# Fitting an antibody to a basic patch on plasmid maintenance system killer protein

This site on plasmid maintenance system killer protein, from Pseudomonadota, mixes flexible arginine and lysine side chains with small residues and exposed backbone. A binder covering it must compensate for the water those polar groups lose, with little hydrophobic surface to help.

Target sequence: MIISFRHAGLQAFFETGSKARIRPDHAARLRRILGVLDGASSIEQVRIPGYDLHKLGGNLAEFWSVKVNGNWRVIFRFDAGEVELVDYLDYH

Starting antibody Fv: VH: QVQLVQSGAEVKKPGASVKVSCKGSGYTFTDYDMHWVRQAPGQRLEWIGEIFPPRNHARYNQKFKGRVTLTVDISASTAYMELSSLRSEDTAVYYCARDGDPANTIYIWGQGTLVTVSS VL: DVVMTQSPLSLPVTPGEPASISCRSSQSLVNSDGYTALNWYLQKPGQSPQLLIYGASKRASGVPDRFSGSGSGTDFTLKISRVEAEDVGVYYCMQDKNDRYTFGQGTKVEIK

Backbone model:
């Protein structure tokens, strides 16, 4: 279950479907990713072909990453069935 | 195969309301926005609004604000558009249309529903 | 509000020859990440609109490669390299920037 966002535009997209503060060409992919995250009770439910799920290191330790398109990622922290601090960024 | 099937033509008097249905099949209904677009005779296409099925959240073209209501029935995979206080200039073909993937804009269109408003 | 202006509004064409349709927006359609919110539709006689081009230049699934889109910012072009009889209808550009959706006036393409 998603309980918090870092990215306000992605939060608005999740809550209302607004594309104003996300890339419109990511909308369908982001809906699927967010739907999976909101329904996940374990991190293994996010290990879907094409998602490139992996754990981040350094200052983003405890965060996971899934692929949106190109270099774009959704990153999030996962703890006990809760998905928090969801962010959406161009990952170089 | 993805399909959007709309309810049949309607004839209404000025001041009445109309509710057009749009049933989606061949896809997960909550994965995509549903748009409504109309076309009056000899006129351009005109966006009415969109609805986000998972949160039942709608956005409207300001021209129609206060007269249009978009809703969904997720269990029936059906979207609805209700237009109230009908006027003769509301005579048009009304389309529902779904977003695409990877085409990330209005992509799959219903067959259209003719609404005629005449006294 | 973004105004979309097409030219020409009527385009008689000879089969086998190229055709070109212009669309101009009153504001830039490029968002901050470089995506261009410009789309092209064809409405054949008696049919619902169908998507031809999205993101200014990307062909929708099943659209023949004789259709191409180009342009950026405020000026856009749809080209048909060799017009066929099934290409008749009204062509619309549409912008979808910032949760707003605005169509051009349409360009009626007829075989002559």
């Amino acid at each position: 279950m998603i309980i918090s966002f870092r990215h306000a535009g992605l939060q608005a997209f999740f809550e209302t479907g607004s594309k104003a503060r996300i890339r419109p060409d990511h909308a369908a992919r982001l809906r699927r990713i967010l739907g999976v995250l909101d329904g996940a009770s374990s991190i293994e439910q996010v290990r879907i072909p094409g998602y490139d799920l992996h754990k981040l290191g350094g200052n983003l330790a405890e965060f996971w990453s899934v692929k949106v398109n190109g270099n774009w990622r959704v990153i999030f922290r996962f703890d006990a069935g809760e998905v928090e601090l969801v962010d959406y960024l161009d990952y170089h | 195969q993805v399909q959007l099937v709309q309810s049949g033509a309607e004839v209404k008097k000025p001041g009445a309301s109309v509710k057009v249905s749009c049933k989606g099949s061949g896809y997960t209904f909550t994965d995509y926005d549903m748009h409504w677009v109309r076309q009056a005779p000899g006129q351009r296409l005109e966006w009415i609004g969109e609805i986000f099925p998972p949160r039942n959240h709608a956005r409207y073209n300001q021209k129609f604000k206060g007269r249009v209501t978009l809703t969904v029935d997720i269990s029936a995979s059906t979207a609805y558009m209700e237009l109230s206080s009908l006027r003769s200039e509301d005579t048009a073909v009304y389309y529902c249309a779904r977003d695409g993937d990877p085409a990330n804009t209005i992509y799959i269109w219903g067959q259209g529903t003719l609404v005629t408003v005449s006294s | 509000d973004v105004v979309m202006t097409q030219s020409p509004l009527s385009l008689p064409v000879t089969p086998g020859e190229p055709a070109s349709i212009s669309c101009r927006s009153s504001q830039s359609l490029v968002n901050s990440d470089g995506y261009t919110a410009l789309n092209w539709y064809l409405q054949k006689p008696g049919q619902s609109p169908q998507l031809l081009i999205y993101g200014a230049s990307k062909r929708a699934s099943g659209v023949p490669d004789r259709f191409s889109g180009s342009g950026s910012g405020t000026d856009f072009t749809l080209k048909i390299s060799r017009v066929e009889a099934e290409d008749v209808g009204v062509y619309y550009c549409m912008q979808d920037k910032n949760d707003r959706y605005t169509f051009g006036q349409g360009t009626k393409v007829e075989i002559k």

All structures and outcomes here are computed predictions rather than measurements, and real binding may differ. Numbering runs sequentially along each chain.

Initially, heavy-chain D33, D99 and D101 form salt bridges among target K19, R31 and R32, and light-chain D33 pairs with target R23. CDR-H2 lies along target residues F14 to S18. Each mutant is made from, and compared with, the baseline, meaning the best design so far.

## Heavy-chain R55V, R59T and D99Q

In this mutant, predicted recognition of the target is poorer. In the baseline heavy chain, R55 rests against target F14 and E15, R59 hydrogen-bonds to the backbone of target T16 and G17, and D99 pairs with target K19 and R31. Shorter side chains and a neutral amide may sacrifice these contacts, but the mutant cannot be placed reliably.

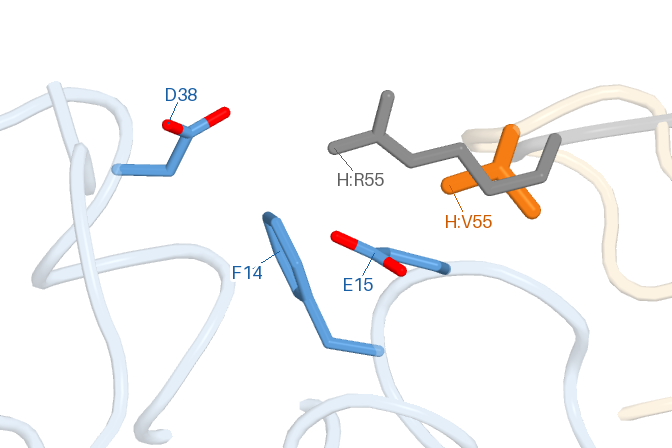
Heavy-chain R55V is shown near target F14, E15 and D38, with the old side chain gray, the new one orange and target residues blue. Only one of the repeated predictions is pictured each time, with dashes for its possible hydrogen bonds; only those that persist from model to model count as bonds in the text.

## Heavy-chain F52S and R59Y

Against the baseline, this mutant is expected to bind more weakly. Heavy-chain F52 ordinarily covers target T16, G17 and R31. Serine probably leaves that surface bare, while tyrosine may not reproduce the backbone hydrogen bonds made by heavy-chain R59. The new arrangement is uncertain.

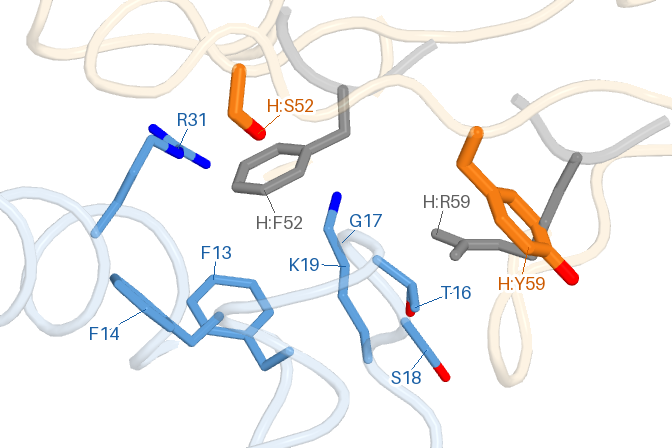
Heavy-chain F52S and R59Y appear with target T16, G17, S18 and R31.

## Heavy-chain H57Y and P102R

This mutant probably binds better, according to the prediction. Heavy-chain Y57 keeps the histidine's contact with target T16, while R102 grazes target P24, D25 and N69 where proline had no stable partner.

Elsewhere, heavy-chain D31 and A103 gain packing against target R32 and P24, respectively, although heavy-chain D99 loses its salt bridge to target R31. Removing proline may let CDR-H3 settle differently, but neither substitution is tested alone. Both are carried forward.

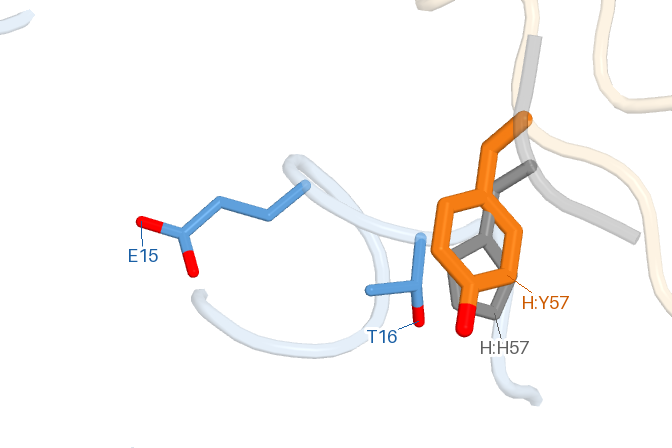
Heavy-chain H57Y is shown beside target E15 and T16.

## Light-chain D99N and Y101R

If the binder takes on this pair, its predicted engagement with the target is severely impaired. Light-chain D99 hydrogen-bonds to target S18 and the K19 backbone, while light-chain Y101 only brushes that lysine. No dependable pose emerges, but removing an acid and adding a base beside a lysine plausibly creates repulsion.

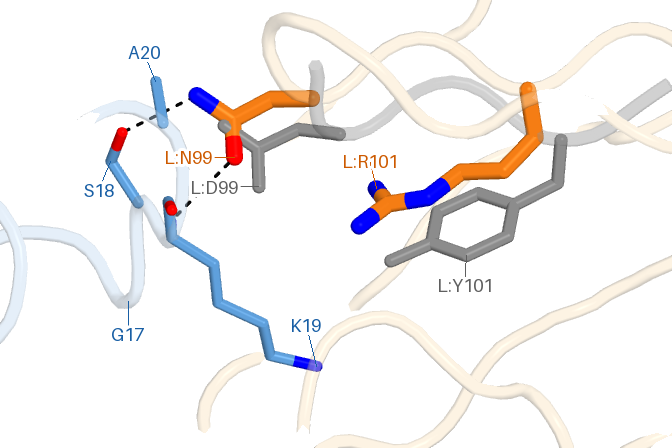
Light-chain D99N and Y101R appear with target G17, S18, K19 and A20.

## Heavy-chain R59H and D101L, light-chain D99S

My read on this combination is a large loss in predicted affinity. In the baseline, heavy-chain R59 bonds to the target T16 backbone, heavy-chain D101 skims target D25, A28 and R32, and light-chain D99 holds target S18 and K19. Losing both acids may suit this basic surface poorly, though the mutant's contacts remain unresolved.

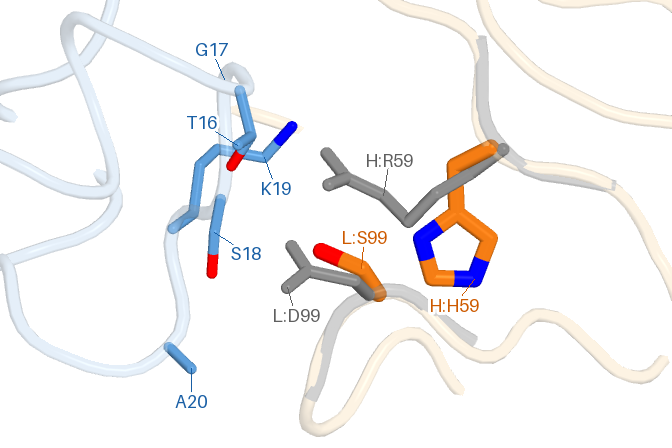
Light-chain D99S and heavy-chain R59H are overlaid on the baseline pose beside target T16 through A20.

## Heavy-chain D33W and A103I

These substitutions sharply weaken computed affinity. Heavy-chain D33 now forms salt bridges with target K19 and R31, and heavy-chain A103 fits against target P24 and D25. Both replacements are bulkier, so crowding is a reasonable guess in the absence of a trustworthy pose.

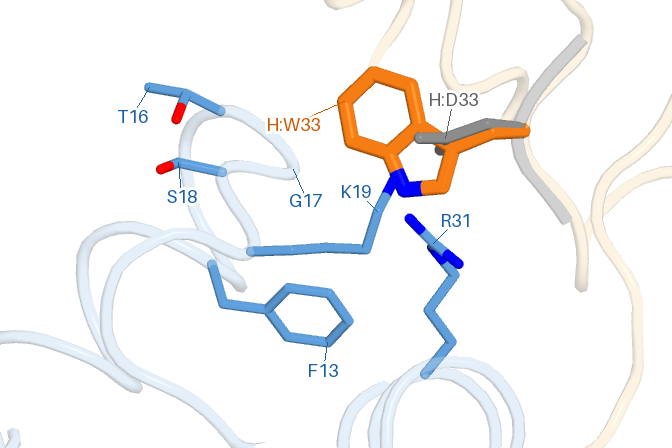
Heavy-chain D33W is overlaid on the baseline pose near target G17, K19 and R31.

## Heavy-chain D31E and G100N

In this mutant, modelled recognition is much poorer. Heavy-chain D31 forms a salt bridge with target R32, whereas heavy-chain G100 has no steady partner. Glutamate preserves the charge, so its extra length or the loss of glycine's backbone freedom may be responsible. The structure is too uncertain to decide.

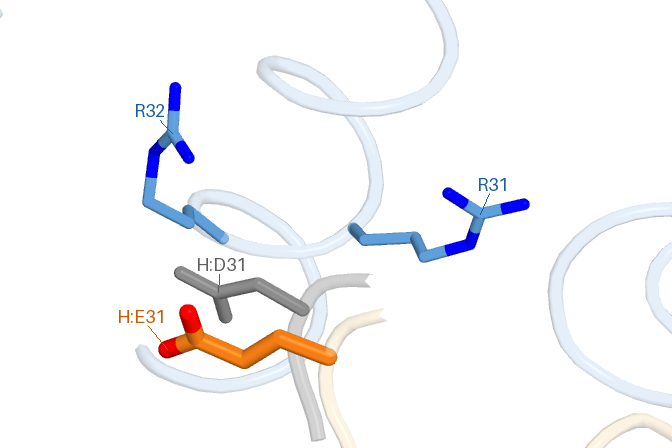
Heavy-chain D31E is shown with target R31 and R32.

## Heavy-chain N104S, light-chain D33Y

Compared with the baseline, this mutant is predicted to bind more tightly. Light-chain D33 by now only skirts target I22, R23 and P24, whereas tyrosine lies against target R21, I22, R23 and W72. An aromatic ring can suit arginine-rich surfaces by packing along their side chains.

Heavy-chain S104, replacing an asparagine with no stable contact, hydrogen-bonds to target K19 and the P24 backbone. Either substitution could help offset the salt bridges lost from heavy-chain D31 to target R32 and from heavy-chain D33 to target K19. Both join the baseline.

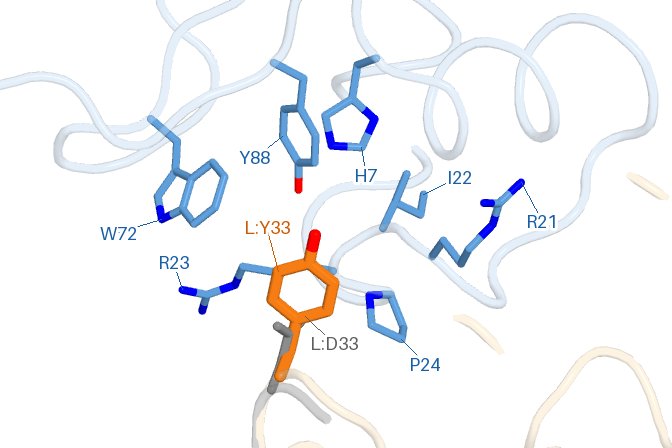
Light-chain D33Y appears among target R21, I22, R23, P24 and W72.

## Heavy-chain F52N and Y57K

This mutant probably binds far worse, the modelling suggests. Heavy-chain F52 spans target E15, T16 and G17, and heavy-chain Y57 also leans on T16. Exchanging both rings for polar side chains presumably dismantles that cover, and no convincing pose remains.

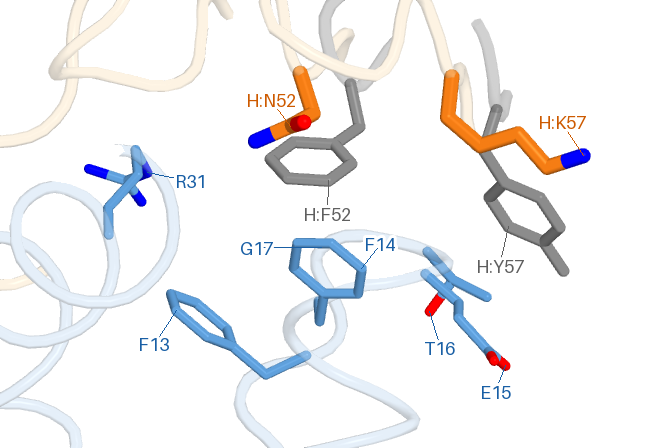
Heavy-chain F52N and Y57K are shown near target E15, T16, G17 and R31.

## Heavy-chain D33N and D101E, light-chain A37H

With these substitutions, engagement with the target is expected to be enhanced. Heavy-chain position 33 trades a salt bridge to target R31 for a hydrogen bond to the T16 backbone and packing on G17. Heavy-chain position 101 trades its salt bridge to target R32 for a backbone-to-backbone hydrogen bond with A28. Light-chain H37 just reaches target P24, where alanine made no lasting contact.

Heavy-chain D31 and Y32 also settle against target R31, and the heavy-chain G100 backbone bonds to target K19, while heavy-chain R59 loses its bonds to target T16. Backbone fit may matter more here than extra charge pairs. All three substitutions are kept and share the credit.

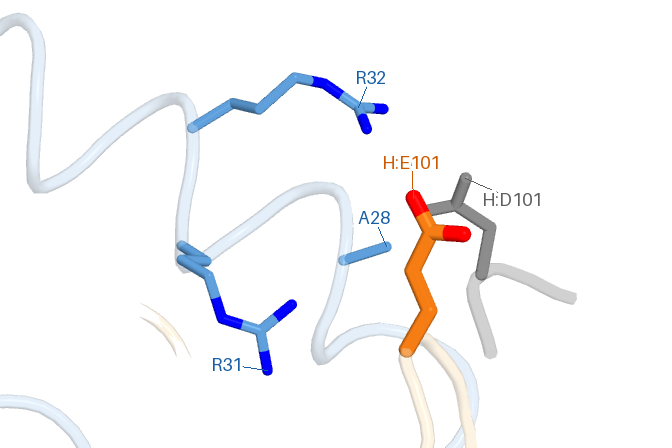
Heavy-chain D101E appears beside target A28, R31 and R32.

## Heavy-chain N33P, light-chain Y35V

I read this pair as a large loss in modelled affinity. Proline cannot donate a hydrogen bond, and heavy-chain position 33 leaves target T16 and G17 for R31. Light-chain V35 still meets target P24, as tyrosine did. The binder shifts, and heavy-chain D31 and Y32 lose target R31, which new contacts elsewhere apparently fail to repay.

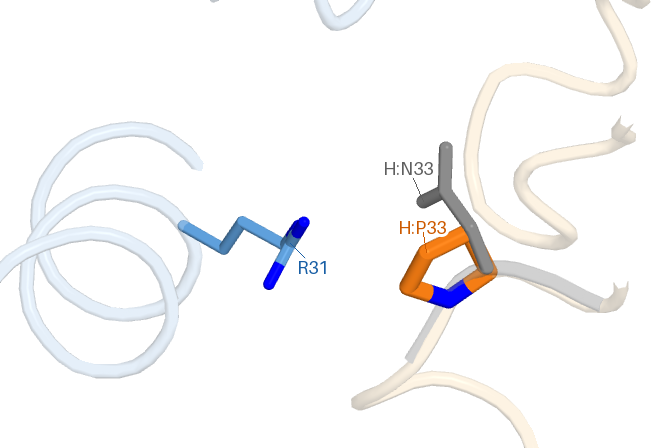
Heavy-chain N33P is shown by target R31, with the baseline binder laid onto the new pose.

## Heavy-chain D99I, light-chain Y35N

This pair greatly weakens predicted affinity. Isoleucine cannot reproduce the salt bridge from heavy-chain D99 to target K19, and asparagine offers target P24 less surface than the light-chain Y35 ring. Either loss could matter, but the mutant has no reliable placement to examine.

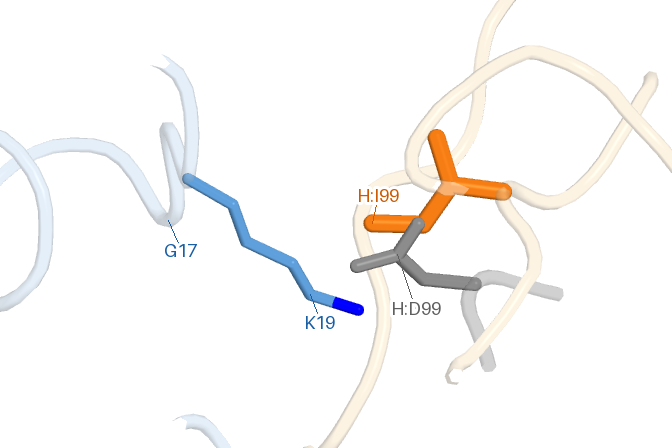
Heavy-chain D99I appears with target G17 and K19.

## Heavy-chain R55G, E101R and S104Y

In this mutant, computed recognition is far poorer. Heavy-chain G55 gives up packing on target F14 and E15, and heavy-chain R101 loses the backbone bond to target A28. Heavy-chain Y104 lies on target P24 and D25, whereas the serine's backbone bonded to K19. The pose shifts, perhaps to accommodate the added bulk in CDR-H3.

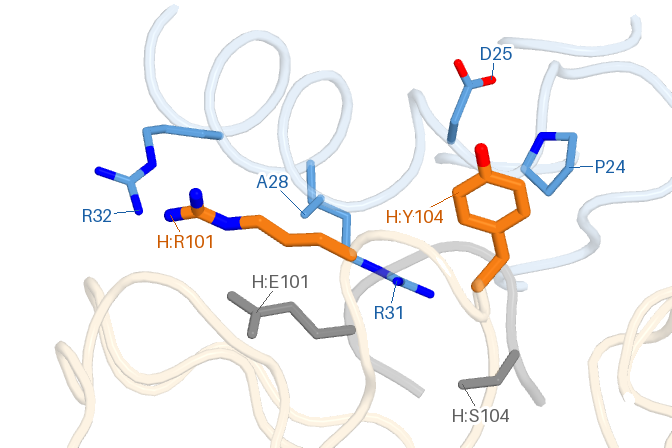
Heavy-chain S104Y and E101R are shown with target P24, D25, A28, R31 and R32.

## Heavy-chain Y57H and A103G, light-chain N31D

This mutant and the baseline are predicted to bind about equally. Heavy-chain H57 retains contact with target T16, heavy-chain G103 loosens the packing on target P24, and light-chain position 31 grazes P24 either way. Heavy-chain N33 switches its hydrogen bond from the backbone of target T16 to that of G17. Small gains and losses seem to cancel, and the baseline stays.

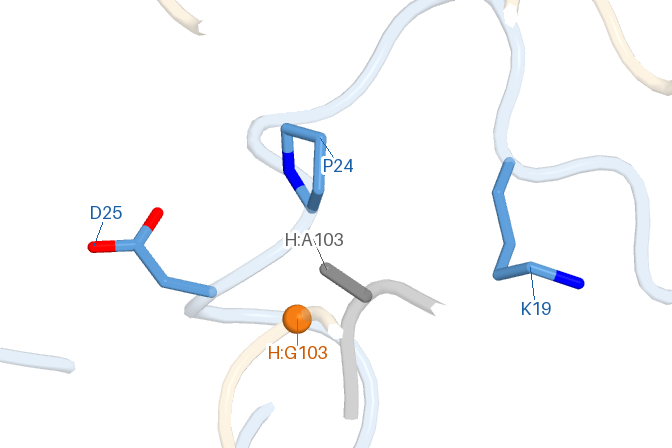
Heavy-chain A103G appears near target K19, P24 and D25.

## Heavy-chain F52I, R55E and S104D

By prediction, this mutant probably binds much worse. It removes the ring covering target E15 through G17, puts an acid where arginine met target F14 and E15, and alters a residue whose backbone bonds to target K19. Lost packing and repulsion from target E15 are plausible causes, although no clear pose supports either.

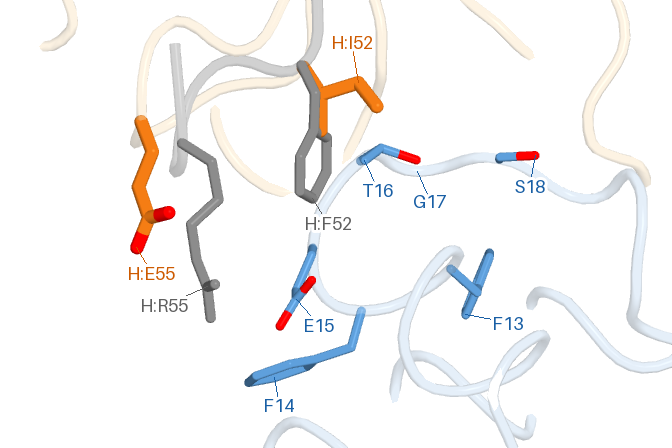
Heavy-chain F52I and R55E are overlaid on the baseline pose along target F13 through S18.

## Heavy-chain N33H and F52Y

If the binder takes on these substitutions, its modelled engagement is greatly impaired. Heavy-chain N33 and F52 both sit against target T16 and G17, and both replacements are larger. That region may have little spare room, though the mutant's geometry is undetermined.

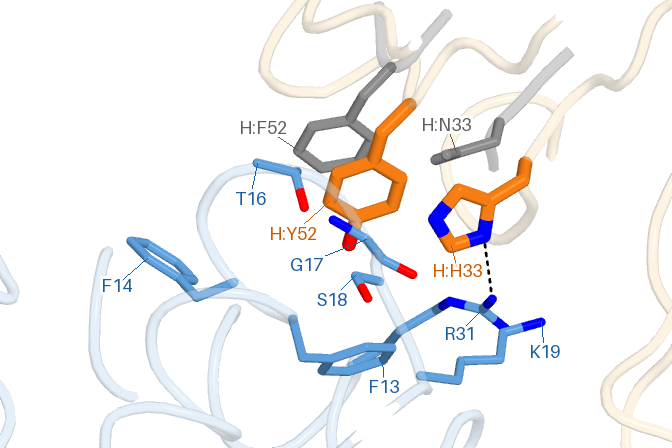
Heavy-chain F52Y and N33H are shown near target T16, G17, K19 and R31.

## Heavy-chain F52N and Y107D, light-chain N31G

My read here is a steep loss in predicted affinity. Heavy-chain N52 retains target T16 but loses E15 and G17. Heavy-chain position 107 has no steady contact before or after, and light-chain G31 gives up only a slight touch on target P24. Heavy-chain E101 also loses its bond to target A28, possibly through an indirect change in loop shape.

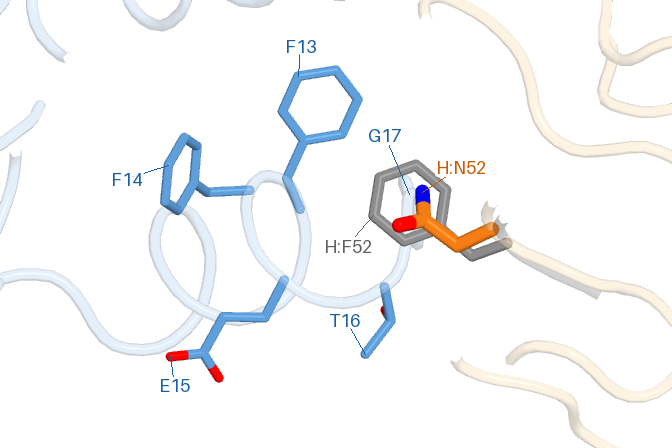
Heavy-chain F52N appears alongside target F13 through G17.

## What this target wants from a binder

The best design carries heavy-chain D33N, H57Y, D101E, P102R and N104S with light-chain D33Y and A37H. It is predicted to bind far better than the start, and its interface is modelled with confidence.

Final sequence: VH: QVQLVQSGAEVKKPGASVKVSCKGSGYTFTDYNMHWVRQAPGQRLEWIGEIFPPRNYARYNQKFKGRVTLTVDISASTAYMELSSLRSEDTAVYYCARDGERASTIYIWGQGTLVTVSS VL: DVVMTQSPLSLPVTPGEPASISCRSSQSLVNSYGYTHLNWYLQKPGQSPQLLIYGASKRASGVPDRFSGSGSGTDFTLKISRVEAEDVGVYYCMQDKNDRYTFGQGTKVEIK

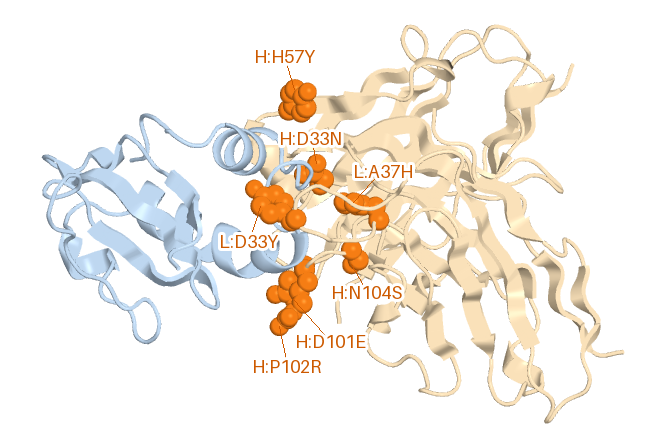
The final complex shows the target in pale blue, the binder in pale orange and side chains that differ from the start as orange spheres.

The predictions favor a polar setting for target K19, built from an acid at heavy-chain 99 and the backbone of heavy-chain G100, R102 and S104. Nearby, they favor compact hydrogen-bonding side chains, with heavy-chain N33 at the target T16 backbone and light-chain D99 at target S18. The heavy-chain E101 backbone holds target A28.

Around these contacts, they favor aromatic packing. Heavy-chain F52 covers target E15 through G17, heavy-chain Y32 joins D31 against target R31, light-chain Y33 meets target I22, R23 and W72, and light-chain Y35 rests on target P24. Heavy-chain 57 appears to accept tyrosine or histidine, while the long heavy-chain R55 reaches target F14 and E15.

The predictions disfavor combinations that replace heavy-chain F52, remove either chain's D99, or put bulky residues at heavy-chain 33, 103 or 104. Because substitutions always come in groups, these individual preferences remain inferences. Overall, the favored binder keeps acids near target S18 and K19 and meets the surrounding arginines largely through packing.